# Mutating a nanobody against a 4-vinyl reductase domain protein

The target was a bacterial protein containing a 4-vinyl reductase (4VR) domain. Its site combined helical surfaces with a strand and loop leading into a helix near the C-terminus.

Target sequence: MISCTEFIPVYSELFIFLEQQGGKTAVIRFWEHLSDSFLTNLRDLVARKGLAGCYEYWSHTLSDEAADFKMSLDEDSHVFTIEMRRCPSKGRLLEEKSSKIYPDYCLHCDILYRRVLEPLGYEYHIDLSNSGDARCKLVVSEISIKSKAMYNQQE

Starting nanobody: QVQLQESGGGVVGPGGSLRLACAFSGRIGRIYQLAWFRQTPGEERDFVAAIRYYTGRTSYGDFVEGRFTITRDNAKNTVNLQMNFLKPEDTADYYCAALVYRRGRPAQIYWGQGTQVTVSS

Structure prediction before any mutation:
Amino acid sequence: MISCTEFIPVYSELFIFLEQQGGKTAVIRFWEHLSDSFLTNLRDLVARKGLAGCYEYWSHTLSDEAADFKMSLDEDSHVFTIEMRRCPSKGRLLEEKSSKIYPDYCLHCDILYRRVLEPLGYEYHIDLSNSGDARCKLVVSEISIKSKAMYNQQE
Amino acid sequence: QVQLQESGGGVVGPGGSLRLACAFSGRIGRIYQLAWFRQTPGEERDFVAAIRYYTGRTSYGDFVEGRFTITRDNAKNTVNLQMNFLKPEDTADYYCAALVYRRGRPAQIYWGQGTQVTVSS
């Protein structure tokens, strides 16, 4: 029987298998399916509460994991941030001696959450440059027509 | 593509009022925000007001000082700017704008043609 913590290596193996069967397209389609089917709570919280919904969602989910992280919500700038110092998912993969790690494993966090948040009117960015150390940085901000128009004028 | 048409500009004395309207139509993506900007000749466009399409939350440029109100009419697909206590420095071309999201593309601003507001003594 596979335990909950053992599903993280199985999740990576599934991505490897999907790419072998149908290329990167098959992996991306699977991630889009997961976003549509498994992130309804995030979608509902953000639709009701805005960025405070992000804070509530990830406070709950990351507190249930052995994650090392810092979250902030700046209500004045309308920016929500997670600094992930030890990702419970990627960190578990790096601890497993016999598991293969799908090369683009952390990219699912870009596709899953972007697909939820952008249609609700938020800009989503995840910095995966340190994902090899089980670190990442996630930023969600409200899109501002004022800021975007000012940026375009400075070009 | 989103199409925007402004109306309601004109000439008014100081302290007067005008109501601008912007009709929007024809889009493939989701309208995320609606806004008004203004521009005087030789200057960059200034932000006047915005309303978030999803939540209805509004914001205003500092120079507005509570004198203008942005609203939208969902039934008519319009966004309106009520302008009260107008000053000569409010004289400008007023532009309606829409920030439009489409999946897989950066959000983009679409502009109307503008409507002139003149406040003269």

Residues are numbered sequentially along each chain, without an antibody numbering scheme. Binding was never measured, and all structures and outcomes here are computed predictions.

In the starting model, binder Q33, A35, F37, L99 and I109 surrounded target I145. Binder R52 and R57 formed salt bridges with target E142, while binder R30, Y32, Y54 and Y101 lay along target E118 to G121. Each candidate was made from, and compared with, the best design so far, called the parent sequence.

## 1. L99S/Y101N/R103I

After L99S/Y101N/R103I, the binder showed a large loss in predicted affinity. In the parent's CDR3 loop, L99 had packed against target I143, I145 and K148, Y101 had met target E118 and P119, and R103 had sat near the like-charged target R115. The candidate could not be placed reliably, but lost packing may have outweighed any relief of repulsion.

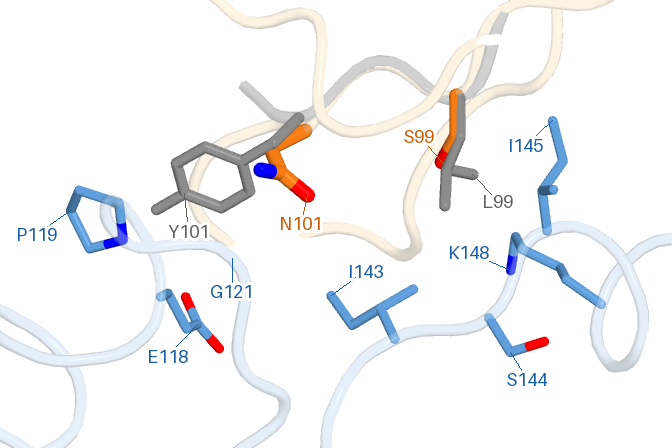
Y101N and L99S are shown with target E118, P119, I143 and I145, with old side chains gray, new ones orange and target residues blue. Each close-up shows one of several predicted models, with close polar atoms joined by dashes; only those that persist from model to model count as bonds in the text.

## 2. R30L/R57G/L99I

With R30L/R57G/L99I in place, the binder was predicted to underperform the parent sequence badly. Binder R30 had touched target P119, R57 had paired with target E142, and L99 had flanked target I145. Glycine cannot form that salt bridge, and isoleucine branches closer to the backbone than leucine, but without a dependable pose the cause remained open.

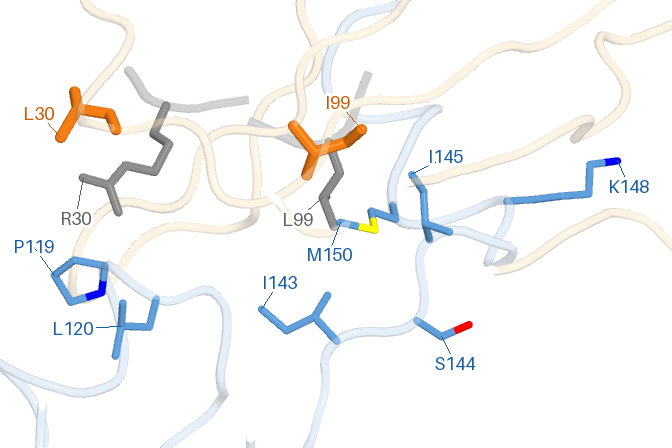
L99I and R30L appear with target P119, I143, I145 and K148.

## 3. R57K

With R57K, predicted binding held about steady, and the mutation was not kept. The CDR2 lysine gave up the salt bridge to target E142 and only grazed target H78. Binder Y32 gained a hydrogen bond to the target P119 backbone, while Y32 and R52 lost contacts with target I143. The bridge therefore seemed dispensable, or its loss was offset.

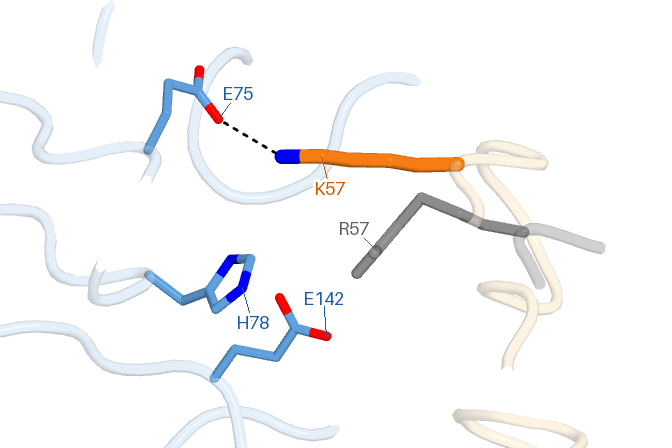
R57K appears with target E75, H78 and E142.

## 4. R57Y/A107D/Q108M

After R57Y/A107D/Q108M, computed affinity fell below that of the parent sequence. Binder R57 had paired with target E142, the A107 backbone had hydrogen-bonded to target K148, and Q108 had brushed that lysine. Aspartate might seem a natural partner for K148, but the new pose was too uncertain to show any pairing.

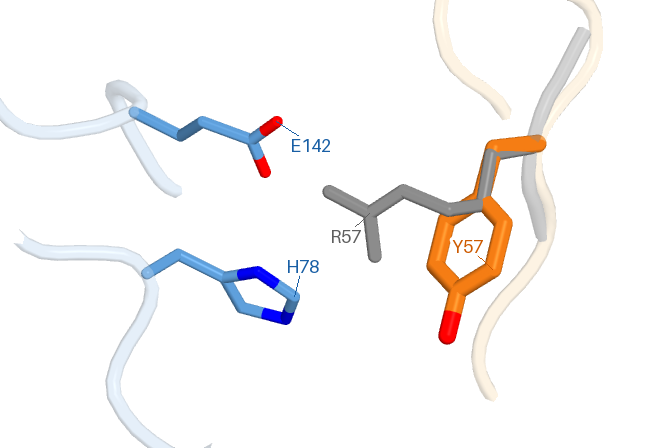
R57Y is shown with target H78 and E142.

## 5. Y32K/Q33Y/L99W

With Y32K/Q33Y/L99W in place, the binder fell far behind the parent sequence in the prediction. In CDR1, Y32 had rested on target G121 and I143, and Q33 had hydrogen-bonded to the backbone of target I143 and I145. No reliable pose emerged, perhaps because bulky rings at 33 and 99 crowded I145.

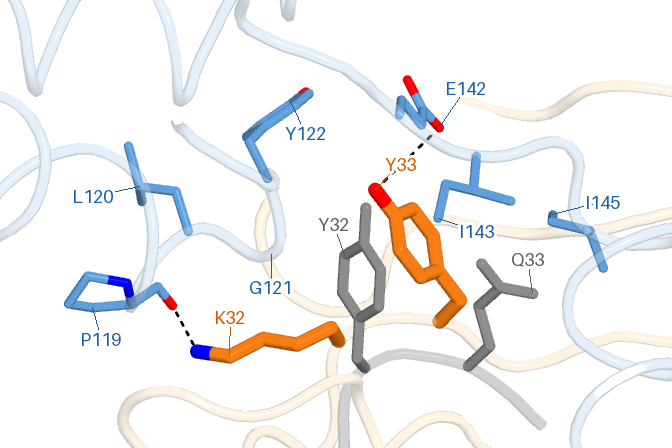
Y32K and Q33Y appear with target G121, I143 and I145.

## 6. Y101F

With Y101F, modelled binding stayed about level, and the parent sequence was retained. Phenylalanine covered target E118 and P119 as tyrosine had, although binder R52 lost its hydrogen bond to the target I143 backbone. The ring apparently sufficed without its hydroxyl.

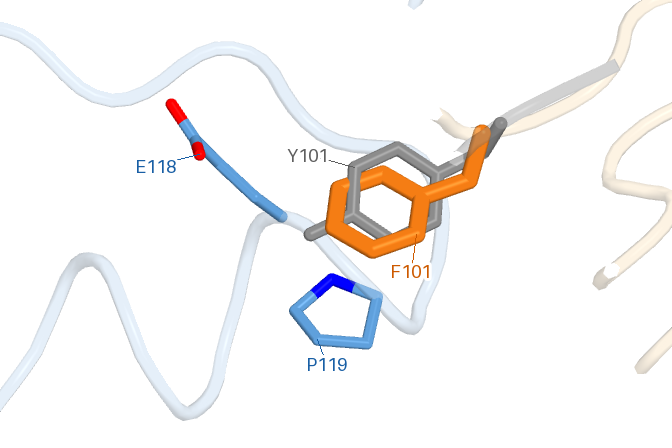
Y101F is shown with target E118 and P119.

## 7. Q33Y/L99D/Y101H

After Q33Y/L99D/Y101H, the binder showed a steep drop in predicted affinity. Binder Q33 and L99 had both met target I145, and Y101 had covered target E118 and P119. The new contacts could not be trusted, but burying a charged aspartate against isoleucines would plausibly be costly.

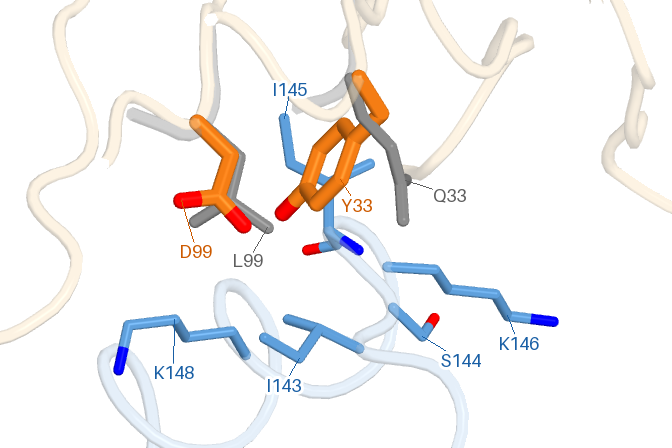
Q33Y and L99D appear with target I143, I145 and K148.

## 8. Q33E

With Q33E in place, the binder was predicted to outperform the parent sequence by far, and it became the new parent. Glutamate kept the packing on target I145 and the hydrogen bond to its backbone, but dropped glutamine's contacts with target I143 and S144.

Contacts alone did not explain the gain. Target I145 lay at the start of a helix, where backbone NH groups often lack partners, so a negatively charged acceptor may have suited it better than a neutral amide.

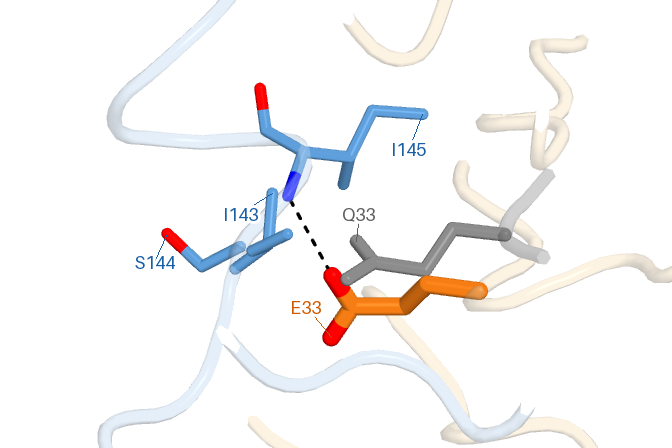
Q33E is shown with target I143, S144 and I145.

## 9. Y32R/E33I/Y101S

With Y32R/E33I/Y101S, predicted binding weakened sharply. The parent's Y32 had spanned target E118 to G121 and I143, E33 had bonded to target I145, and Y101 had covered target E118 and P119. The candidate's placement was uncertain. Isoleucine's side chain cannot hydrogen-bond, but losing either ring could also have contributed.

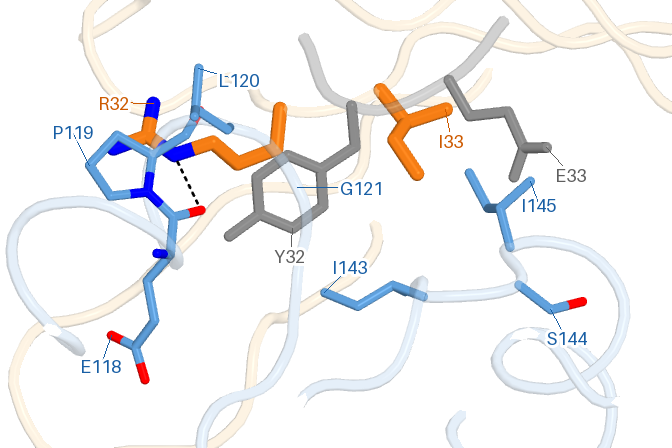
Y32R and E33I appear with target E118 to G121 and I143 to I145.

## 10. R30L/E33D/Q108V

After R30L/E33D/Q108V, the binder showed near parity in predicted affinity with the parent sequence, which was kept. D33 preserved the packing and backbone hydrogen bond at target I145, suggesting that either acid could serve. L30 and V108 lost touch with target P119 and K148, respectively. Meanwhile, binder Y32 shifted its hydrogen bonding from the target E118 backbone to G121 and I143, and binder Y101 gained a bond to the target P119 backbone.

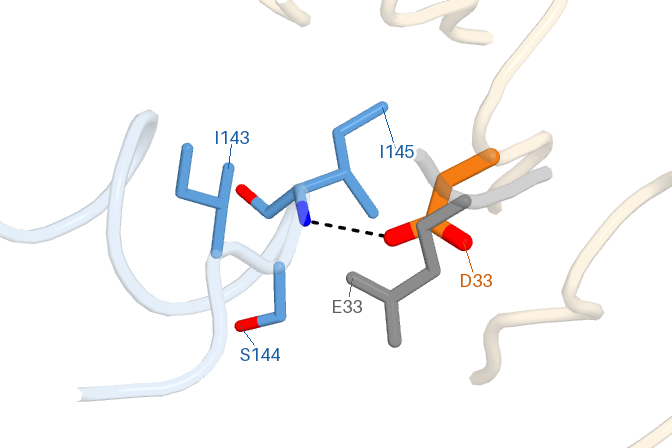
E33D is shown with target I143, S144 and I145.

## 11. Y54F

With Y54F in place, the binder roughly matched the parent sequence in the prediction and was set aside. Either ring at this CDR2 position lay against target A47 and L120, whose nonpolar side chains presumably had little use for a hydroxyl.

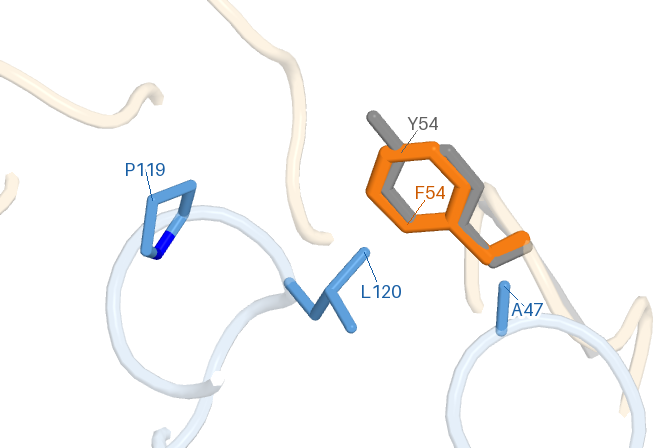
Y54F appears with target A47, P119 and L120.

## 12. Q108N

With Q108N, computed binding was essentially unchanged, and the parent sequence stood. Both amides only skimmed target K148, suggesting a peripheral position. Binder R103 no longer sat near the positive target R115, with no evident benefit.

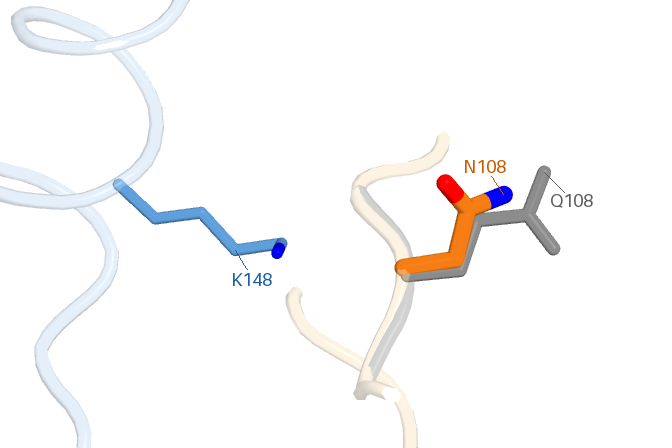
Q108N is shown with target K148.

## 13. I28L/Y32I/T58I

After I28L/Y32I/T58I, the binder showed a large gain in predicted affinity and became the parent sequence, retaining E33. Binder Y32 had hydrogen-bonded to the target E118 backbone and packed across E118 to G121 and I143, whereas I32 touched only G121. Binder positions 28 and 58 made no lasting target contact before or after.

A compact side chain at 32 may have let its neighbours settle better, or the other mutations may have shaped the loops. The contacts did not explain the gain, and no mutation could be credited alone.

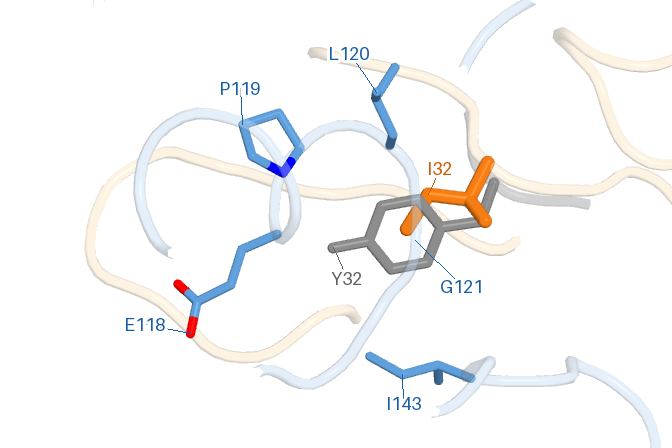
Y32I appears with target E118 to G121 and I143.

## 14. R52P/L99V/Y101W

With R52P/L99V/Y101W in place, the binder was predicted to trail the parent sequence by a wide margin. Binder R52 had paired with target E142 and hydrogen-bonded to the backbone of target G121 and I143, which proline cannot do. Valine also shortened the side chain beside target I145, and tryptophan enlarged the ring at target P119. No trustworthy pose was available to separate these effects.

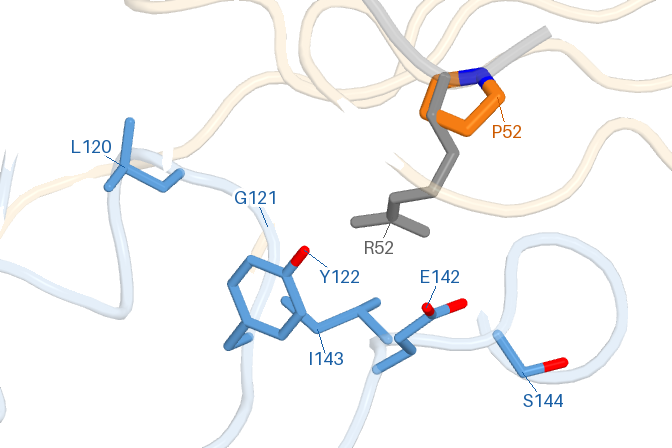
R52P is shown with target G121, E142 and I143.

## 15. Y54I/T55H/Y101W

With Y54I/T55H/Y101W, modelled binding weakened. I54 kept target A47 but lost L120, while H55 settled on target R48 where threonine had skimmed V46 to G50. W101 still covered target E118 and P119, and binder R30 gained a hydrogen bond to the P119 backbone. Lost packing on L120 was a plausible cause, though it was not isolated.

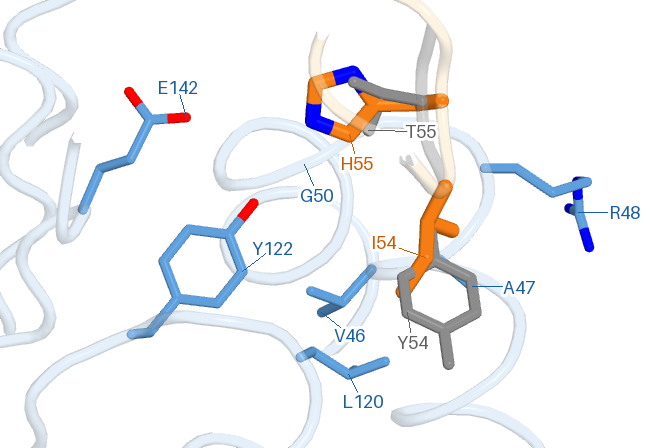
T55H and Y54I appear with target A47, R48 and L120.

## 16. I109Y

After I109Y, the binder showed a large loss in predicted affinity relative to the parent sequence. In CDR3, I109 had fitted against target I145, K148 and A149, whereas tyrosine met I145 and M150. Binder framework residues F37 and W111 lost target A149, and the binder A107 backbone lost its hydrogen bond to target K148. The larger ring probably wedged the helix away.

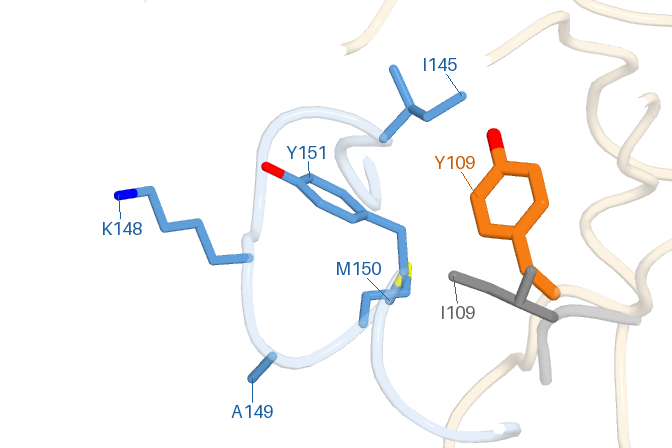
I109Y is shown with target I145, K148, A149 and M150.

## What the target wants from a binder

The best design overall was candidate 13, which carried I28L/Y32I/Q33E/T58I relative to the start and had a confidently predicted interface.

Final sequence: QVQLQESGGGVVGPGGSLRLACAFSGRLGRIIELAWFRQTPGEERDFVAAIRYYTGRISYGDFVEGRFTITRDNAKNTVNLQMNFLKPEDTADYYCAALVYRRGRPAQIYWGQGTQVTVSS

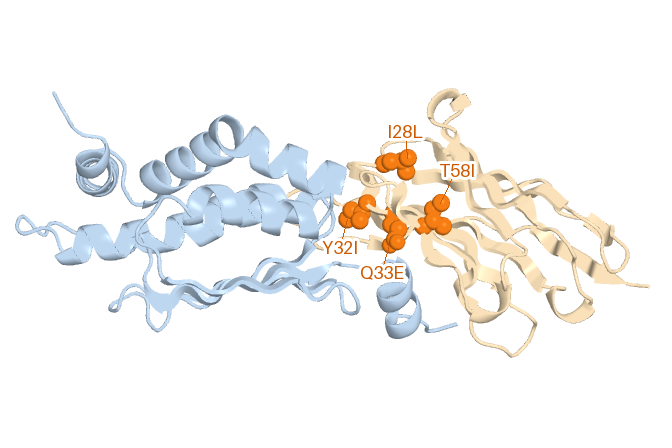
The whole final complex shows the target in pale blue and the binder in pale orange, with side chains changed from the start as orange spheres.

The predictions favored an acid at binder position 33, bonded to the target I145 backbone, amid nonpolar packing from binder A35, F37, L99, I109 and W111 around target I145 and A149. The best design also kept R52 against target E142 and the nearby backbone, and rings at 54 and 101 over target E118 to L120, where phenylalanine served about as well as tyrosine. Isoleucine at 32 was favored in combination with L28 and I58.

The clearest thing to avoid was a bulky ring at 109. Every candidate that replaced L99, or put tyrosine or isoleucine at 33, was also predicted to bind far worse, although each carried other mutations too.